# Fitting a minibinder to ribose 5-phosphate isomerase B

The site on bacterial ribose 5-phosphate isomerase B poses a problem of mixed chemistry. Its largely helical surface sets aliphatic side chains among acidic and basic ones, so a binder must cover nonpolar atoms while leaving charged groups access to water or a partner.

Target sequence: MRVALAADHAGVTLKELVKPVLDEMGVTYEDFGTHSMEAVDYPDFAARVARDVAGGRSDRGILVCGTAIGMAMAANKVRGIRAAPVGDLATARLSRSHNDANILALGARVTPTDLALAIVRAFLTTTFEGGRHERRVRKIAALEDGAALERPMSSSSAVSHTS

Starting binder: SEEVKHFAFNIPEEVFRTTFGWSDKDMEEYKKKMRKIIERFEREGKKMTMEDLFKAMRKVWREVMKRIKEERKQ

Predicted starting complex, target first:
């Protein structure tokens, strides 16, 4: 498993503490920045991770900002991305098992550090359940094409809109 | 430097104890090794950047974890 990491200035410390957890899990990673407390624009870093995951180079992304919300919003603009802003273990697991989320967003100012690291473990170890959840995930993907959620199957494209 | 000490010692201690189960012995080994690195930067007149700090933390974390894992295999 390969993970793409990024943070803005509010998340840089938590991003660096994620790395020992990934090392312990035997997960390889690439850090797309930032690397200091200097203020940066979080969408730039969200885009780097989101493109790396959408392109298939990394299996998952982890994004860290103050609240998780901005990172998730920005990453979700990239075709093929399902970014989940997560603040607890239950939603960490459900974001994977039900939503097939491929990017985790963490809020360093609103989530205790040890909980955030437990969330990372839960996110990276929980499998997608498929079944009825896969149908719903396909409807999320269809929104990227501006398609109606109830589009007839005979007119739908079989081609992935992330490829 | 006060920022460096906070990030090198205070924040990691809580995390390493809770997330990795480090004992007082494990934390003391980490602190001793981190102090040596920071003191070397000071003696050489070098300013430790945040990136230097994070690299040092990861290096020392790996060294302590290697010893812990070896002890737990016995």

All structures and changes in binding described here were computed, and none was measured. Each mutant carried replacements in the binder and was compared with the reference, the best design up to that point.

## 1. Position 61

Replacing W with F at position 61 reduced predicted binding. The tryptophan, on binder helix 3, had covered target P20, D23 and E24, whereas phenylalanine reached only P20. The smaller ring probably spanned too little of the target helix.

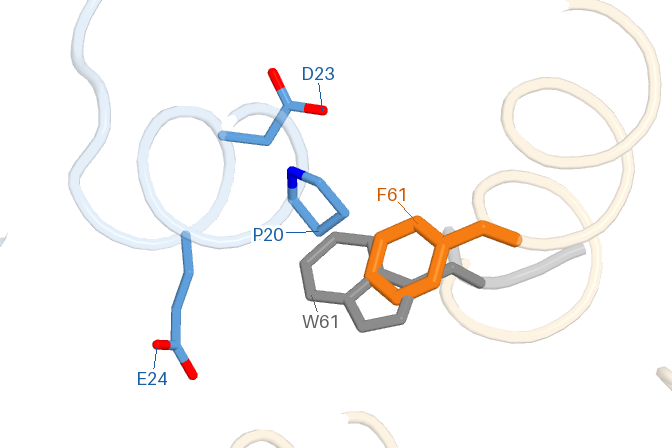
W to F at position 61, with the old side chain gray, the new one orange, and target P20, D23 and E24 blue. The close-ups each come from a single predicted structure, whose polar contacts are dashed; only those that persist from model to model count as bonds in the text.

## 2. Position 18

T to S at position 18 was predicted to be tolerated. Both side chains only grazed target D114, suggesting that the threonine methyl contributed little. With no gain, the reference kept threonine.

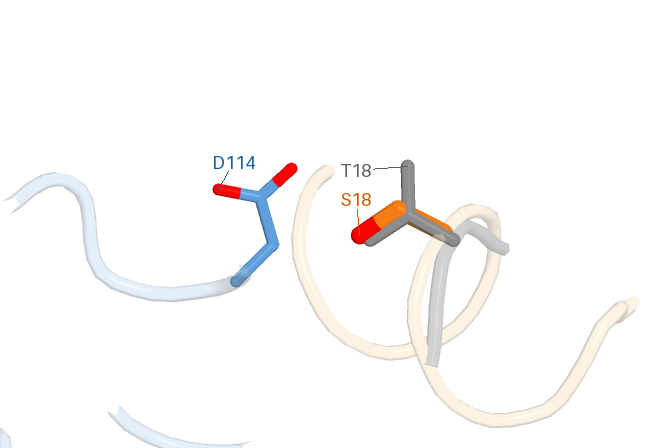
T to S at position 18, beside target D114.

## 3. Position 15

With V to L at position 15, predicted affinity fell sharply. Valine, on binder helix 1, had lightly brushed target L17, T113 and L117, and the mutant could not be placed reliably. Such faint contacts did not explain so large a loss.

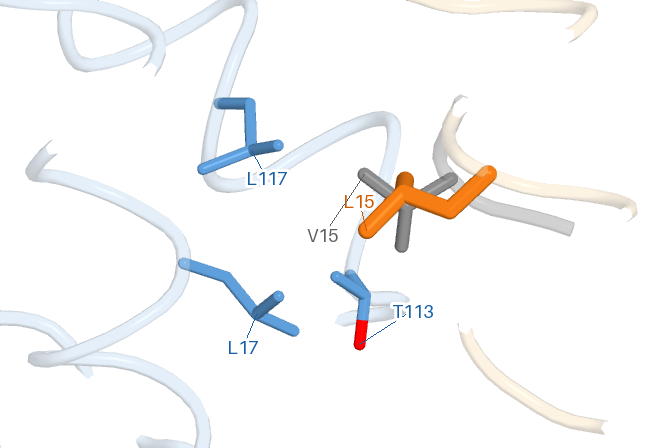
V to L at position 15, near target L17, T113 and L117.

## 4. Position 20

F to A at position 20 came out far behind in the prediction. The ring, on helix 1, had rested against target P20, V21 and E24. Alanine gave no dependable binding mode, presumably because a methyl group could not cover that patch.

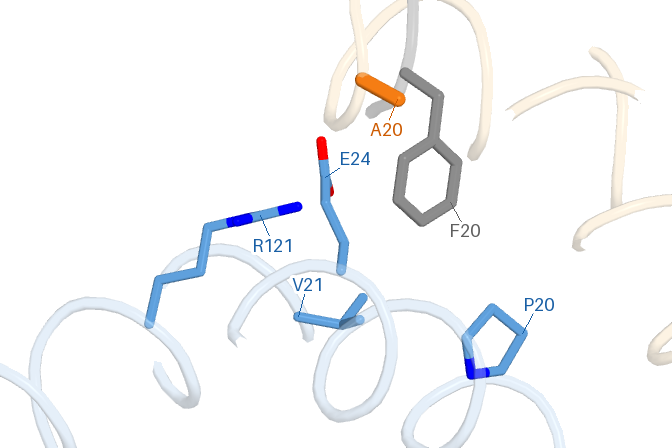
F to A at position 20, with target P20, V21, E24 and R121.

## 5. Positions 15 and 51

Combining V to L at position 15 with E to H at position 51 ranked far worse. Binder E51 had only skimmed target H35, and the mutant had no convincing placement. Leucine alone had already done similar harm, so the effect of histidine remained unknown.

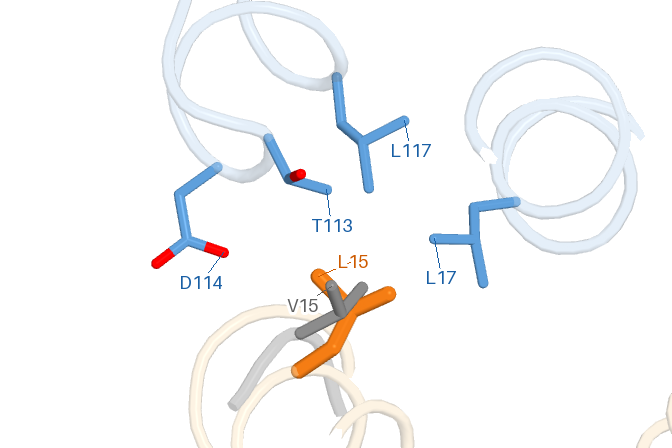
V to L at position 15, with target L17, T113, D114 and L117.

## 6. Positions 7 and 61

F to W at position 7 plus W to R at position 61 was predicted to be severely damaging. Binder F7 had lain against target T13 and M37, and W61 across target P20, D23 and E24. No reliable complex emerged, and either enlarging one ring or losing the other could have been responsible.

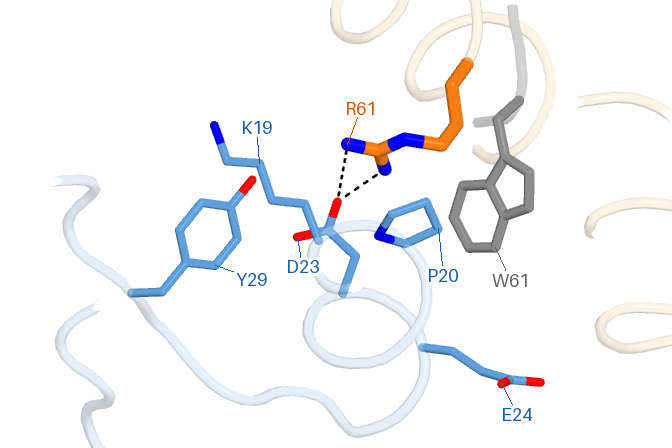
W to R at position 61, among target K19, P20, D23, E24 and Y29.

## 7. Position 20

Predicted binding was greatly reduced by F to I at position 20. The binder no longer had a credible placement. Isoleucine is hydrophobic, but its branched shape was probably a poor substitute for a flat ring over target P20, V21 and E24.

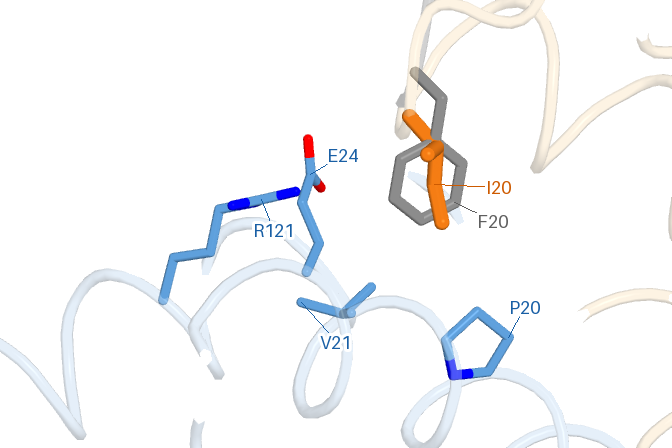
F to I at position 20, facing target P20, V21, E24 and R121.

## 8. Positions 58 and 62

The mutant with R to Q at position 58 and R to Y at position 62 ranked worse. These helix 3 arginines had formed salt bridges with target E16 and D23, respectively. The binder now sat differently, with Q58 hydrogen bonding to the backbone of target M37 and Y62 grazing target E38. Charge pairing may have helped set the original orientation.

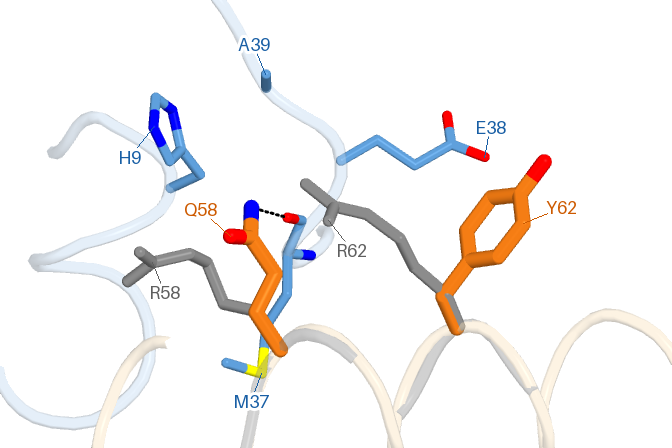
R to Q at position 58 and R to Y at position 62 near target H9, M37, E38 and A39, with the old binder overlaid on the new pose.

## 9. Position 54

After F to R at position 54, predicted affinity fell steeply. The ring had pressed against target E16. Although arginine could in principle pair with that acid, no trustworthy complex resulted, suggesting that packing mattered more here than charge.

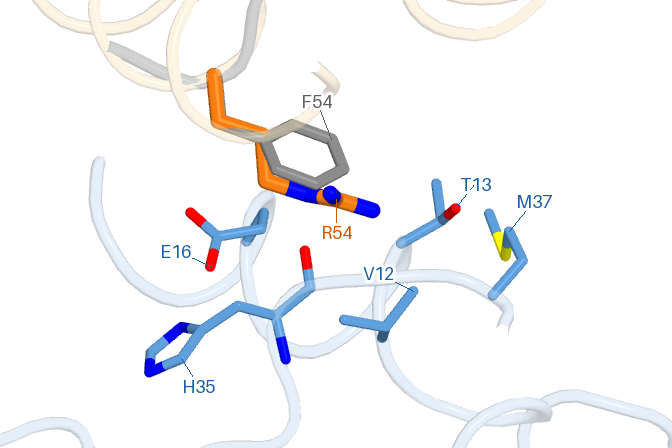
F to R at position 54, overlaid on the earlier pose, with target V12, T13, E16, H35 and M37.

## 10. Position 20

F to Y at position 20 ranked far worse. Merely adding a hydroxyl to the ring that met target P20, V21 and E24 left the binding mode uncertain. The hydroxyl may have lacked room or a hydrogen-bonding partner.

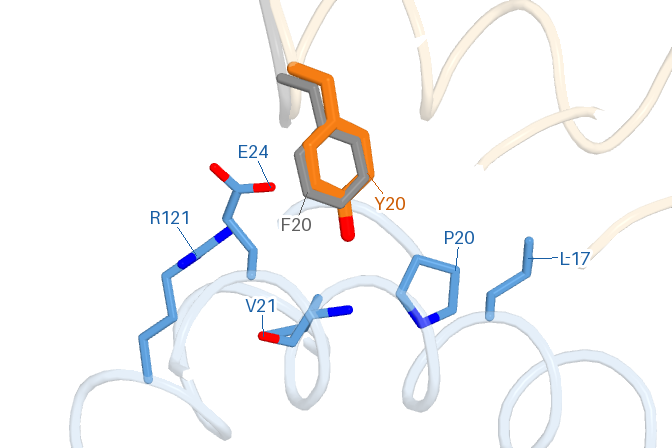
F to Y at position 20, near target L17, P20, V21, E24 and R121.

## 11. Positions 20 and 50

Together, F to E at position 20 and M to Y at position 50 came out far behind in the prediction. Binder M50 had only brushed target H35 and M37, and the mutant could not be placed with confidence. Trading the ring for an acid near target E24 was the likelier cause, though neither replacement was tested alone.

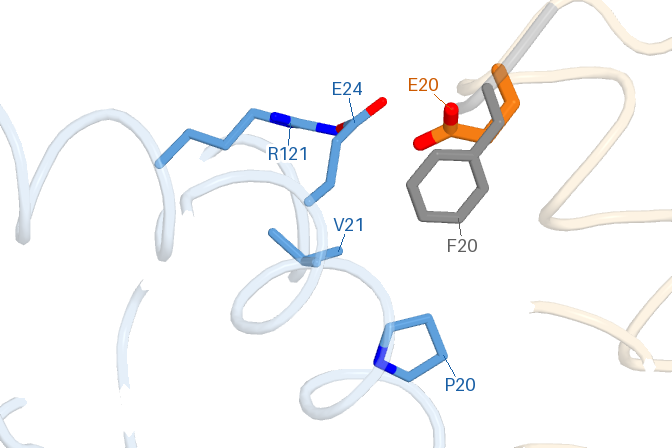
F to E at position 20, overlaid on the earlier pose, with target P20, V21, E24 and R121.

## 12. Positions 14 and 51

With E to P at position 14 and E to L at position 51, predicted affinity rose. Leucine settled against target H35, which glutamate had scarcely reached, while position 14 made no lasting target contact before or after. Binder T19 also gained a hydrogen bond to target D114, and binder F54 met target V12. The credit could not be divided, and both replacements entered the reference.

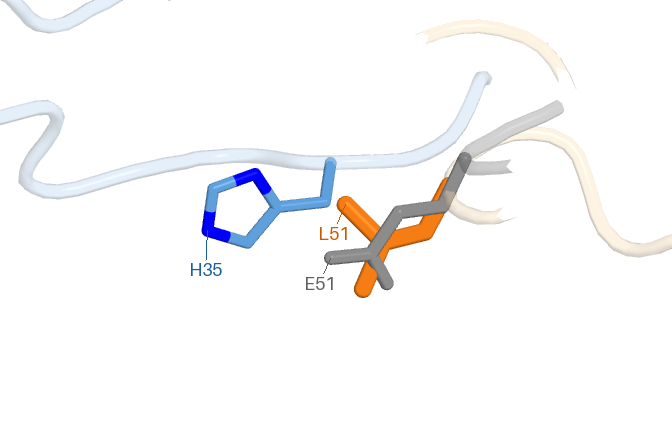
E to L at position 51, beside target H35.

## 13. Position 19

T to Q at position 19 greatly improved predicted binding. Threonine had hydrogen bonded to target D114. Glutamine bonded to both D114 and R121 and lay against L117 on the target, its length and its donor and acceptor groups apparently letting it serve acid and base together. This mutant became the reference.

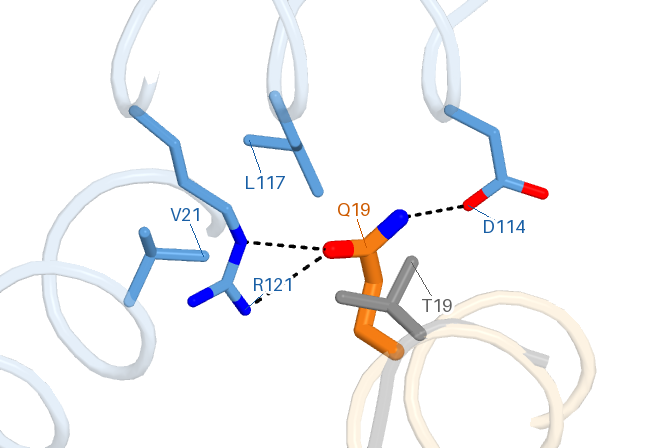
T to Q at position 19, with target V21, D114, L117 and R121.

## 14. Positions 19 and 61

Pairing Q to N at position 19 with W to Y at position 61 lowered predicted affinity. The shorter amide kept the bond to target R121 but lost D114 and L117. Tyrosine contacted target K19, P20 and D23, hydrogen bonding to the last, and binder M50 met target S36. Lost reach at position 19 was a plausible cause, but tyrosine may have contributed.

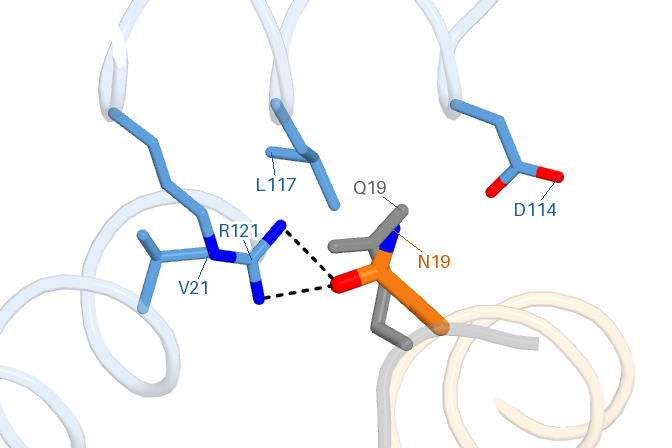
Q to N at position 19, with target V21, D114, L117 and R121.

## 15. Position 53

L to A at position 53 came out ahead in the prediction. Neither residue touched the target consistently, so the effect was probably indirect, perhaps a resettling of the helices. Binder T18, M50 and F54 gained packing with target D114, M37 and H35, respectively, while binder F7 lost target M37 and binder V15 lost target L17. Alanine was carried forward.

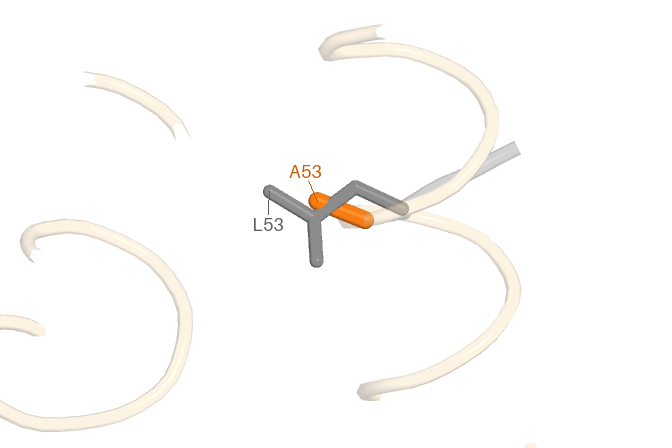
L to A at position 53, with no target residue close enough to draw.

## 16. Position 57

M to W at position 57 was predicted to be highly damaging. Methionine had fitted against target E16 and P20, and tryptophan additionally reached L17. Binder V15 gained packing with target L17 and L117, and binder R58 a salt bridge to target D23, while binder T18 lost its packing against target D114. These contacts did not explain the loss, though the bulky indole may have introduced strain.

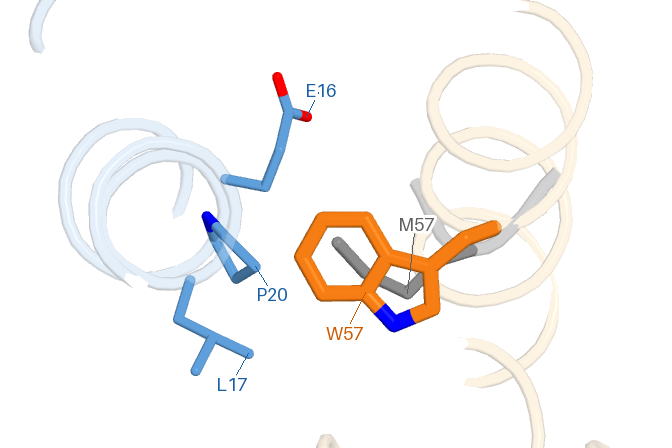
M to W at position 57, facing target E16, L17 and P20.

## 17. Positions 15 and 61

The combination of V to W at position 15 and W to Y at position 61 ranked worse. W15 pressed on target L17, T113 and D114, which valine had only skirted. Y61 stayed against target P20 and hydrogen bonded to its backbone, but lost D23. Binder F16 also reached target P20, and binder R62 bonded to target Y29. The added contacts brought no net benefit, and neither replacement could be blamed alone.

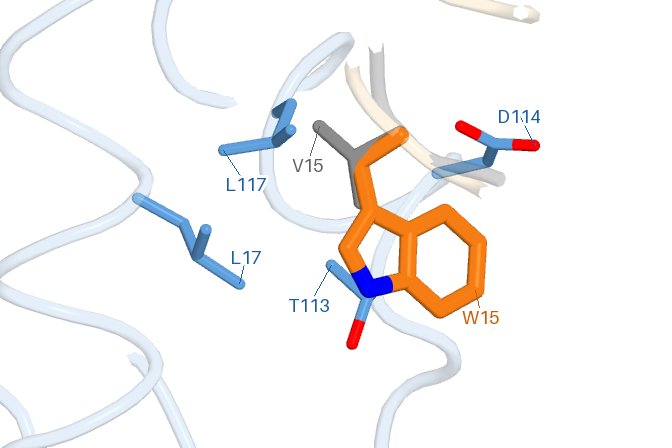
V to W at position 15, near target L17, T113, D114 and L117.

## 18. Position 51

Predicted binding was essentially unchanged by L to R at position 51. Arginine leaned on target H35 as leucine had, suggesting that this contact did not require a purely nonpolar residue. The reference retained leucine.

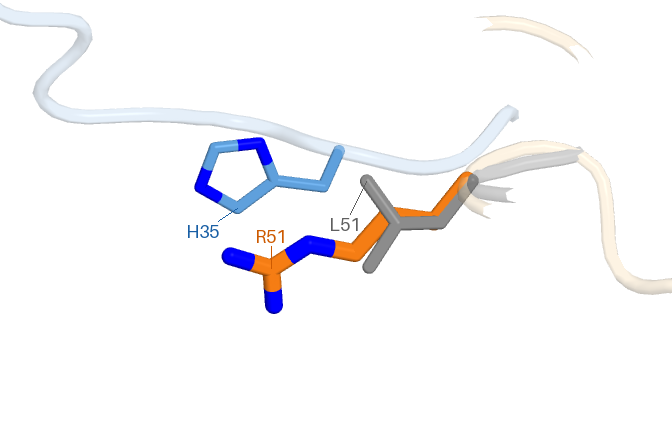
L to R at position 51, beside target H35.

## What the predictions favor

The best design ranked far better than the start. It carried E to P at position 14, T to Q at position 19, E to L at position 51 and L to A at position 53.

Final binder: SEEVKHFAFNIPEPVFRTQFGWSDKDMEEYKKKMRKIIERFEREGKKMTMLDAFKAMRKVWREVMKRIKEERKQ

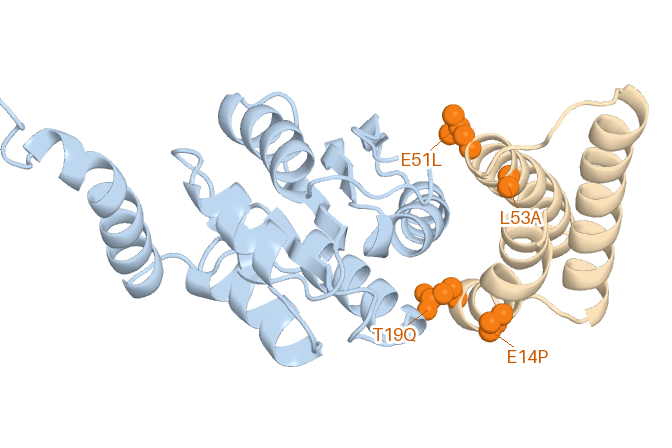
The final complex, with the target pale blue, the binder pale orange and side chains that differ from the start as orange spheres.

On binder helix 1, the predictions favor glutamine at position 19, linking target D114 and R121, and phenylalanine at position 20 over target P20, V21 and E24. On helix 3, they favor phenylalanine at 54 and flexible methionine at 57 against target E16, with a broad tryptophan at 61 over target P20 and D23. Arginines at 58 and 62, tested only as a pair, complement target E16 and D23. Position 51 accepts leucine or arginine against target H35, and alanine is preferred to leucine at 53, outside the contact surface.

The predictions argue against small, branched or hydroxyl-bearing residues at position 20, leucine at 15, arginine at 54 and tryptophan at 57. As modelled, this target wants closely fitted nonpolar side chains flanked by polar groups long enough to reach its charges, and extra bulk is no substitute for that fit.